The binder covered a mostly helical surface of the bacterial transcriptional regulator MraZ. Leucines, an isoleucine and aromatic rings made up much of this site, with charged side chains among them and further contacts on neighboring strands and loops.

Target sequence: MDGFYGQYSVVMDEKGRISLPSKLRPSFQEGAQEADNFILTKGLDGCLALYPRRQWEQIQRRLDALSFTRKDFRYFSRLLHSGAVLITLDRQGRLLIPSHLQKEASLEKDLLVIGAYRWIEIWNPSHYKQYLDQYGQSYEEVAEKLFDPKDWQSE

The starting design was a 64-residue minibinder that laid two helices against this surface: SLTAEQYRQRSDNVLHAALQLLAEADDDPKVSDGELKEIVMTGIKMLYALDKKVARAEAREAAQ

The two are predicted to dock like this:
């Protein structure tokens, strides 16, 4: 499987549909049904994550083969599947984002779609910028504390 | 102490971090079944702990 790459600005319509960038669609040579099916769930840091259905199924098969207690397996499996939605692209390559997931990721009309190698992410663009800014500021704050002589002397 | 909603957000993050680690490891032949099981079990232990914190936070908020 070739990875998902790039950043794309897209517009969500009134019904909650976006056109998936063609470069982020699985190969059109894989068969339309498999190439058109995804699992949509919450991602990390306030985005949504979109996984090819085939990848999701491979993960589930691997989990089924691992030896867990019945309690632990049921618990994890319920949490994982209850938050996941099967999404099918229409013939124009559009997907419908359910309204509850739009709310979870604070999605508005302008969206950022990002290839994250093994999955695709859907972001509110301003939240993505905030994420990047906060990550940079946090790193700088840590570096400043490590090299501030006053902190060493006060302890 | 956090709100119940903040603890639920952390619980969601643990779940989806575990999923993404599994997705990254699925294609890597160097990652053993034991390592995958360890990822999932770690996630489950954290989720159990967070469920307790959510319940405690909900009790505090209901008493206000």
């Amino acid at each position: 499987m070739d990875g998902f790459y790039g950043q794309y600005s897209v517009v969500m319509d009134e019904k909650g549909r976006i056109s998936l960038p063609s470069k982020l669609r699985p190969s059109f040579q894989e068969g339309a049904q498999e190439a058109d099916n995804f699992i949509l769930t919450k991602g990390l840091d306030g985005c949504l994550a979109l996984y090819p259905r085939r990848q999701w199924e491979q993960i589930q098969r691997r989990l089924d083969a691992l030896s867990f207690t019945r309690k632990d397996f049921r618990y994890f499996s319920r949490l994982l599947h209850s938050g996941a939605v099967l999404i099918t692209l229409d013939r124009q390559g559009r997907l419908l984002i359910p309204s509850h997931l739009q709310k979870e990721a604070s999605l508005e009309k302008d969206l950022l779609v990002i290839g994250a190698y093994r999955w695709i992410e859907i972001w509110n663009p301003s939240h993505y910028k905030q994420y990047l800014d906060q990550y940079g500021q946090s790193y700088e704050e840590v570096a400043e504390k490590l090299f501030d002589p006053k902190d060493w002397q006060s302890e | 102490s956090l709100t119940a909603e903040q603890y639920r957000q952390r619980s969601d993050n643990v779940l989806h971090a575990a999923l993404q680690l599994l997705a990254e490891a699925d294609d890597d032949p160097k990652v053993s079944d034991g390592e995958l099981k360890e990822i999932v079990m770690t996630g489950i232990k954290m989720l159990y702990a967070l469920d307790k914190k959510v319940a405690r936070a909900e009790a505090r908020e209901a008493a206000q």

All structures and binding effects described here were computed, and none was tested experimentally. Each mutant was made from, and compared with, the best design so far, called the reference. Mutations always refer to the binder.

With p.Asn13Tyr and p.Ala17Leu, the predicted interaction with MraZ was essentially unaffected. Asn13 had only grazed target Leu44 and Asp45, whereas tyrosine rested against Leu44, as did both alanine and leucine at position 17. The extra bulk brought no evident return, and the starting design remained the reference.

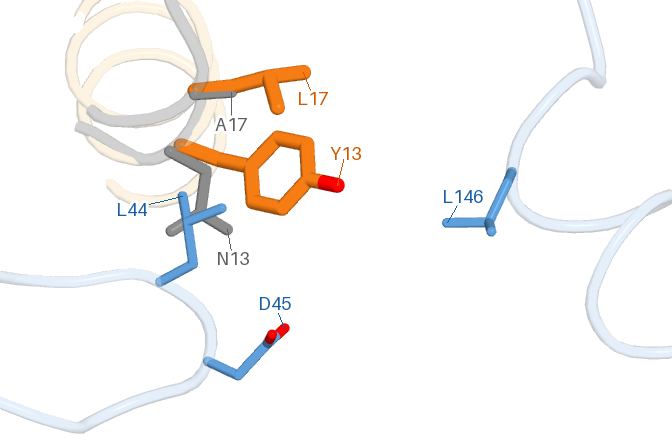
The p.Asn13Tyr and p.Ala17Leu sites, with old side chains in gray, new ones in orange, and target Leu44, Asp45 and Leu146 in blue. Dashes in these pictures mark polar contacts in a single prediction; some don't hold up in repeat predictions, and the text doesn't count them.

Introduced together, p.His16Gln and p.Tyr48Pro impaired predicted binding. Glutamine kept the histidine's hydrogen bond to the backbone of target Lys42 but lost the one to Thr41. Proline still touched target Tyr75 but lacked the tyrosine's bond to Asp72, and it may have strained the second helix. Binder Gln20 also lost its hydrogen bond to target Tyr51.

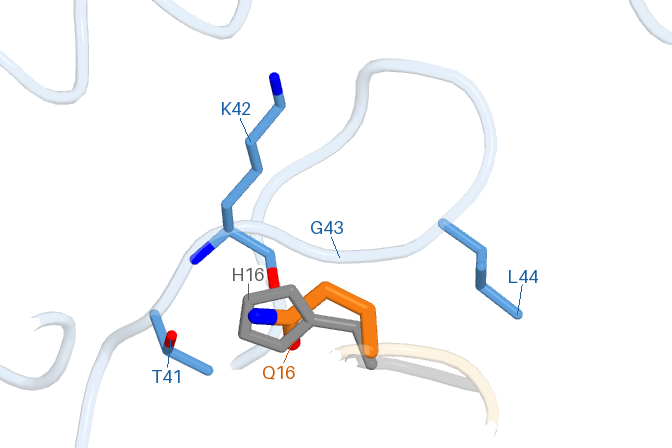
The p.His16Gln site beside target Thr41, Lys42, Gly43 and Leu44.

After p.Ala17Tyr and p.Asp51Gly, the computed affinity was lower. Position 17 stayed against target Leu44, but glycine gave up the aspartate's hydrogen bond to target Tyr75. The bonds from binder Gln20 to target Tyr51 and from binder Tyr48 to target Asp72 disappeared too. Either the bulky ring or a flexible glycine in a helix could have been responsible.

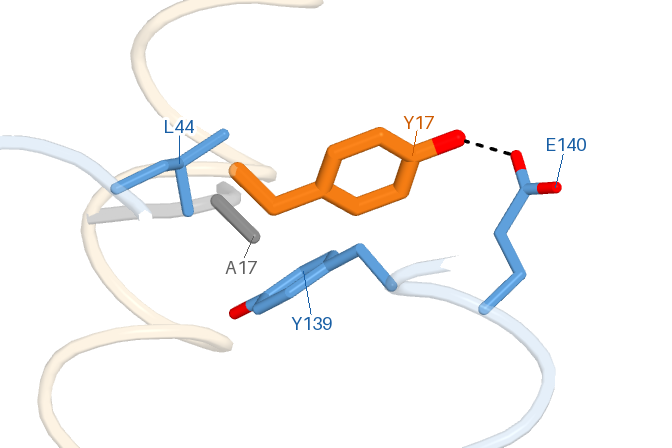
The p.Ala17Tyr site with target Leu44, Tyr139 and Glu140.

The pair p.Asp12Phe and p.Asp51Tyr was predicted to make the design bind far worse. Aromatic rings replaced the aspartates that had formed a salt bridge with target Lys42 and a hydrogen bond with target Tyr75. The mutant could not be placed reliably on MraZ, so the loss of those polar links was only a plausible explanation.

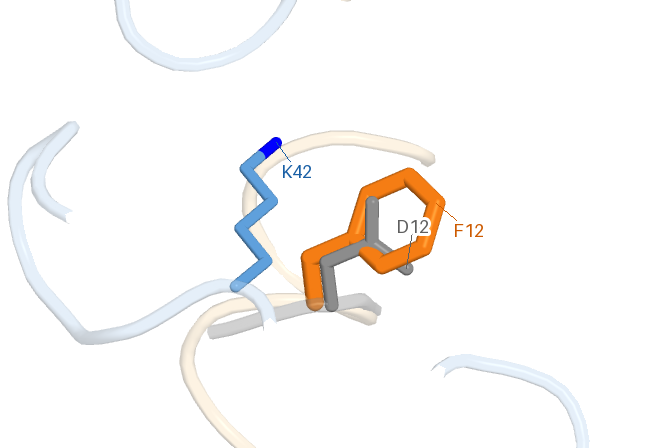
The p.Asp12Phe site next to target Lys42.

The modelled interaction suffered badly with p.Leu15Tyr and p.Asp33Glu. Leu15 had nestled among target Phe76, Leu79 and Leu80, a nonpolar group that might poorly accommodate a larger ring bearing a hydroxyl. Asp33 had paired with target Arg62, and glutamate kept the charge while changing the reach. No trustworthy bound arrangement emerged to show the new contacts.

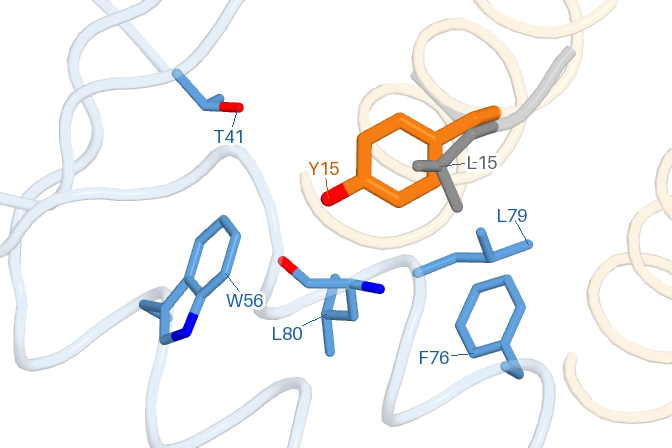
The p.Leu15Tyr site among target Trp56, Phe76, Leu79 and Leu80.

When introduced into the binder, p.Asp26Gln and p.Leu36Tyr improved predicted binding. Glutamine lay against target Gln58 and Ile59 as aspartate had, but without a charge. Tyrosine retained the leucine's contact with target Arg62 and also reached Leu66, although binder Leu22 slipped off target Leu63. Broader packing, or removing a charge beside a hydrophobic residue, may have helped. This mutant became the reference.

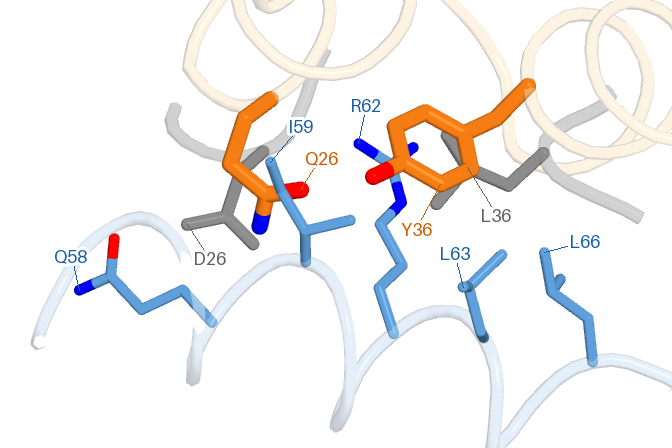
The p.Asp26Gln and p.Leu36Tyr sites with target Gln58, Ile59, Arg62 and Leu66.

Following p.Leu19Pro and p.Gln26His, the expected affinity fell. Both positions kept their target partners: Tyr51, Trp56 and Leu80 for the first, Gln58 and Ile59 for the second. However, binder Leu15 and Leu22 came away from target Phe76, and binder Tyr36 from target Leu66. Proline lacks the backbone amide hydrogen that helices rely on, so a distorted first helix was a reasonable suspect.

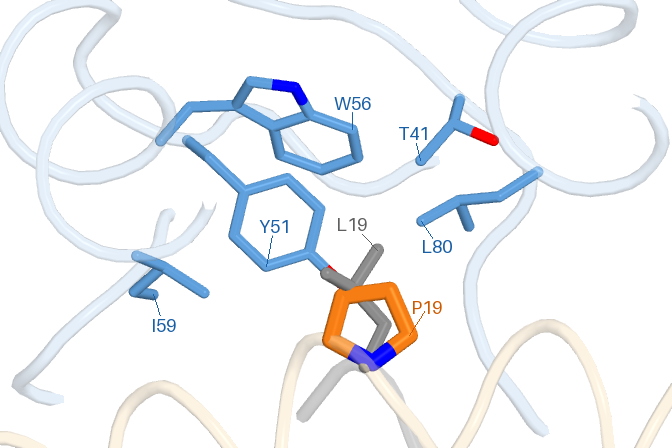
The p.Leu19Pro site facing target Tyr51, Trp56, Ile59 and Leu80.

Together, p.Ser32Thr and p.Leu47Gln made predicted binding much weaker. Serine and threonine alike only brushed target Arg62. Leu47 had leaned on target Tyr75, whereas the polar glutamine scarcely met it, and binder Gln20 and Tyr48 lost their hydrogen bonds to the target. This suggested that the Tyr75 ring preferred a hydrophobic neighbor, though the mutations were not tested separately.

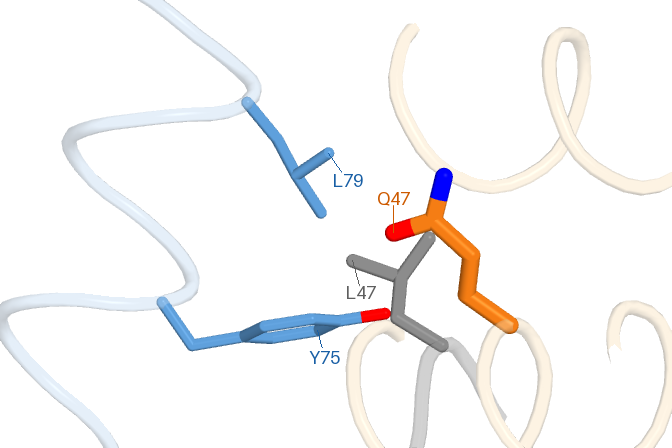
The p.Leu47Gln site near target Tyr75 and Leu79.

The computed interaction also suffered greatly in the mutant carrying p.Arg10Ile and p.Gln20Val. Position 10 had no lasting contact with MraZ in either form. Valine preserved the glutamine's packing against target Leu44 and Trp119 but could not hydrogen-bond to Tyr51. That loss may have mattered, as may the modest helix-forming tendency of the new beta-branched residues.

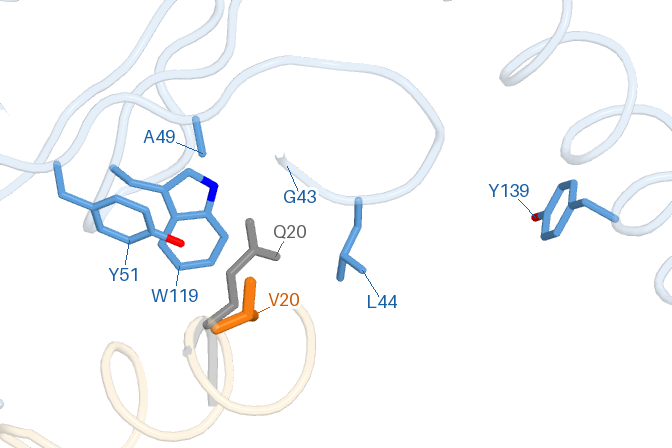
The p.Gln20Val site with target Leu44, Tyr51 and Trp119.

Introducing p.His16Asn and p.Met46Ile had no appreciable effect on predicted binding. Asparagine exchanged the histidine's packing against target Lys42 for a hydrogen bond to its backbone, perhaps an even trade. Neither residue at position 46 engaged the target steadily. The reference stayed as it was.

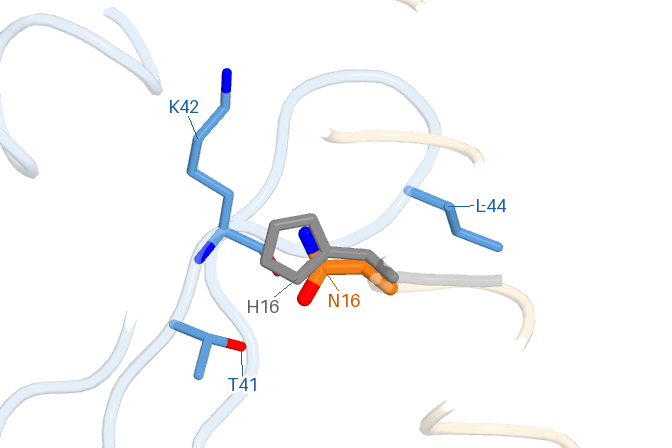
The p.His16Asn site alongside target Thr41, Lys42 and Leu44.

After p.Gln26His and p.Lys37Tyr, the modelled affinity was about the same. Histidine added a contact with target Gln55, a hydrogen bond to Gln58 and a backbone bond to Arg62. Tyrosine settled on target Leu66, abandoning the lysine's contact with Phe68 and its bond to the Ser67 backbone. Gains and losses may have cancelled, and neither mutation was kept.

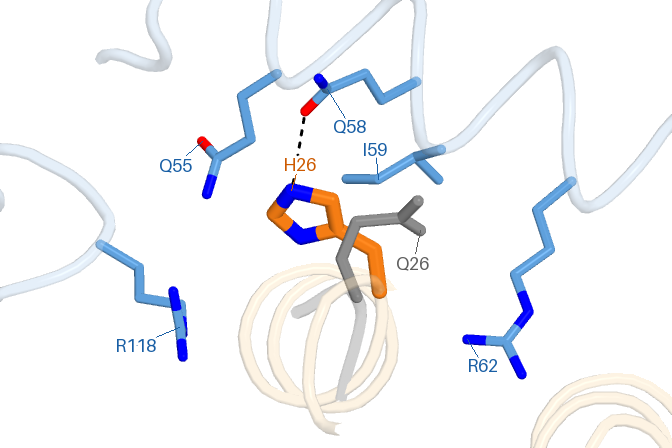
The p.Gln26His site with target Gln55, Gln58, Ile59 and Arg62.

The combination of p.Ala18Leu and p.Leu21Phe was expected to make the design bind worse. Leucine met target Phe76 just as alanine had, and position 21 remained without a steady partner. Elsewhere, binder Gln20 lost its bond to target Tyr51, and binder Gln26 left target Gln58 and Ile59. Although other contacts formed, the added bulk may have shifted the first helix unfavorably.

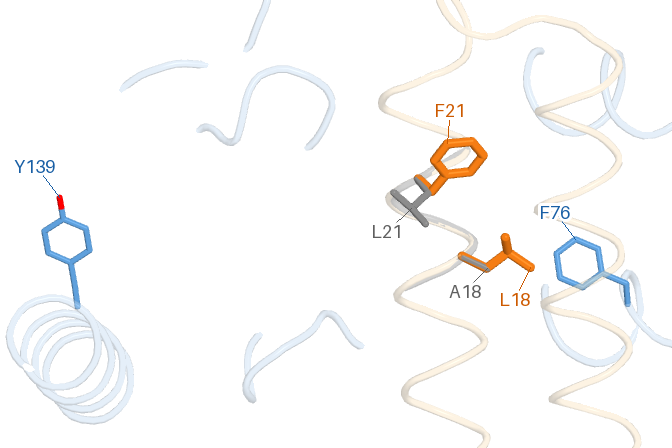
The p.Ala18Leu and p.Leu21Phe sites with target Phe76 and Tyr139.

With p.Glu24Ile and p.Gln26Val, the predicted interaction benefited. Isoleucine took over the glutamate's contact with target Trp119, and valine the glutamine's contacts with target Gln58 and Ile59. The backbones of binder Ala25 and Val26 now hydrogen-bonded to target Arg62, while binder Ala23 reached target Tyr51. Nonpolar side chains plausibly suited the tryptophan and isoleucine surfaces better, but each mutation's share was unknown. Both entered the reference.

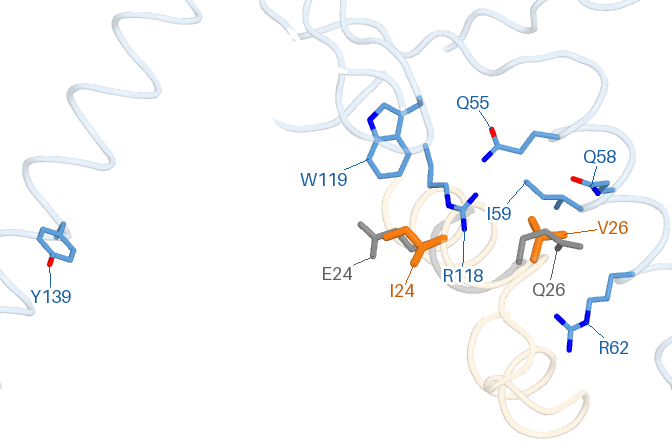
The p.Glu24Ile and p.Gln26Val sites beside target Gln58, Ile59, Arg62 and Trp119.

Placed in this new reference, p.Tyr36His and p.Met41Ser severely impaired modelled binding. Tyr36 had spanned target Arg62, Leu63 and Leu66, whereas histidine held only Arg62, albeit with a hydrogen bond. Serine hardly reached target Phe68, where methionine had rested. The backbones of binder Ala25, Val26 and Val31 also released Arg62. The smaller, more polar pair probably covered too little of this hydrophobic stretch.

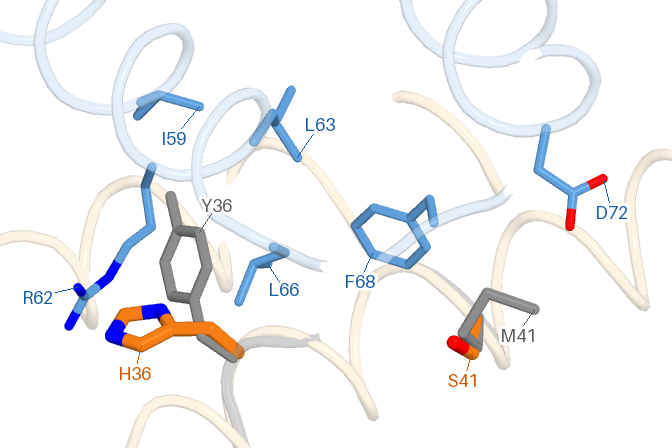
The p.Tyr36His and p.Met41Ser sites with target Arg62, Leu63, Leu66 and Phe68.

After p.Asp12Ser and p.Asn13Arg, the computed affinity was little changed. Serine replaced the salt bridge to target Lys42 with a hydrogen bond, and arginine, like asparagine, merely skimmed target Leu44. A neutral polar partner for the lysine thus seemed adequate, although new contacts from binder Tyr36 and Val40 may have compensated. The pair was not carried forward.

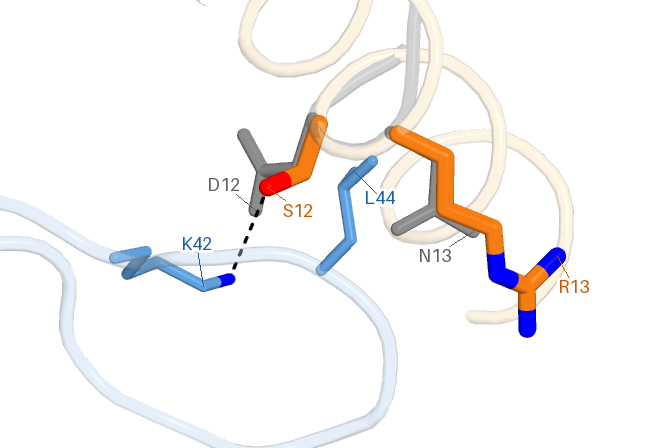
The p.Asp12Ser and p.Asn13Arg sites near target Lys42 and Leu44.

With p.Ala17Met and p.Leu19Trp, the design was predicted to bind much as before. Methionine stayed on target Leu44, while tryptophan kept the leucine's partners and added target Ile59. Binder Leu22 regained target Leu63, but binder Ala23 lost target Tyr51. The site apparently had room for these larger side chains without rewarding them, and the reference stood.

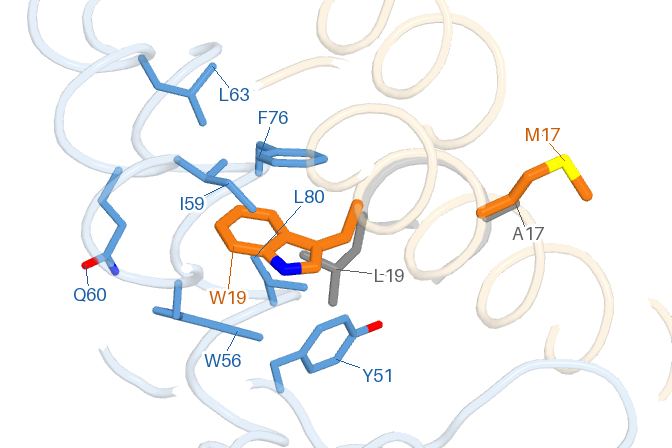
The p.Leu19Trp and p.Ala17Met sites with target Tyr51, Trp56, Ile59 and Leu80.

The best design overall therefore carried p.Glu24Ile, p.Asp26Val and p.Leu36Tyr relative to the start, and its predicted binding was far better.

Final sequence: SLTAEQYRQRSDNVLHAALQLLAIAVDDPKVSDGEYKEIVMTGIKMLYALDKKVARAEAREAAQ

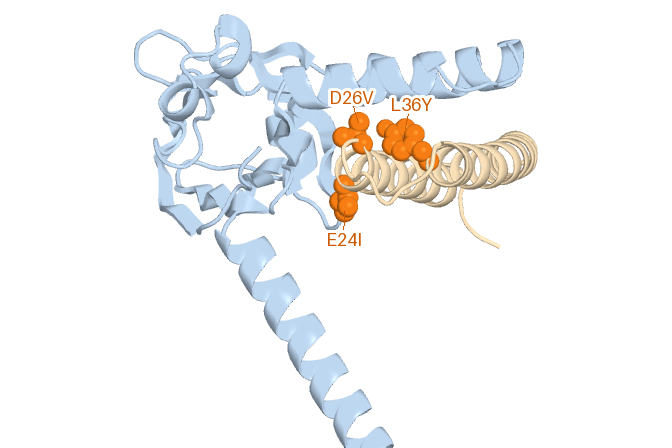
The whole final complex, with MraZ in pale blue, the binder in pale orange and the side chains that differ from the start as orange spheres.

Taken together, the predictions favored a hydrophobic face spanning both binder helices. On the first, Leu15, Leu19 and Leu22 covered the region around target Trp56, Ile59, Phe76 and Leu80, with tryptophan tolerated at 19. Nonpolar residues at 24 and 26 were favored as a pair, against target Trp119 and Ile59. On the second, the preferred set was tyrosine at 36 across target Arg62, Leu63 and Leu66, methionine at 41 on target Phe68, and leucine at 47 on target Tyr75.

The models also favored specific polar partners: a hydrogen-bonding residue at binder position 12 for target Lys42, Asp33 and backbone carbonyls for target Arg62, and Tyr48 and Asp51 for target Asp72 and Tyr75. Binder Gln20 stood out, since predicted binding fell whenever its bond to target Tyr51 was lost. Because mutations came in pairs, the features to avoid remained inferences: proline or glycine within the helices, extra bulk at 15 or 18, aromatic rings replacing the aspartates at 12 and 51, and polar substitutions that withdrew packing at 36, 41 or 47.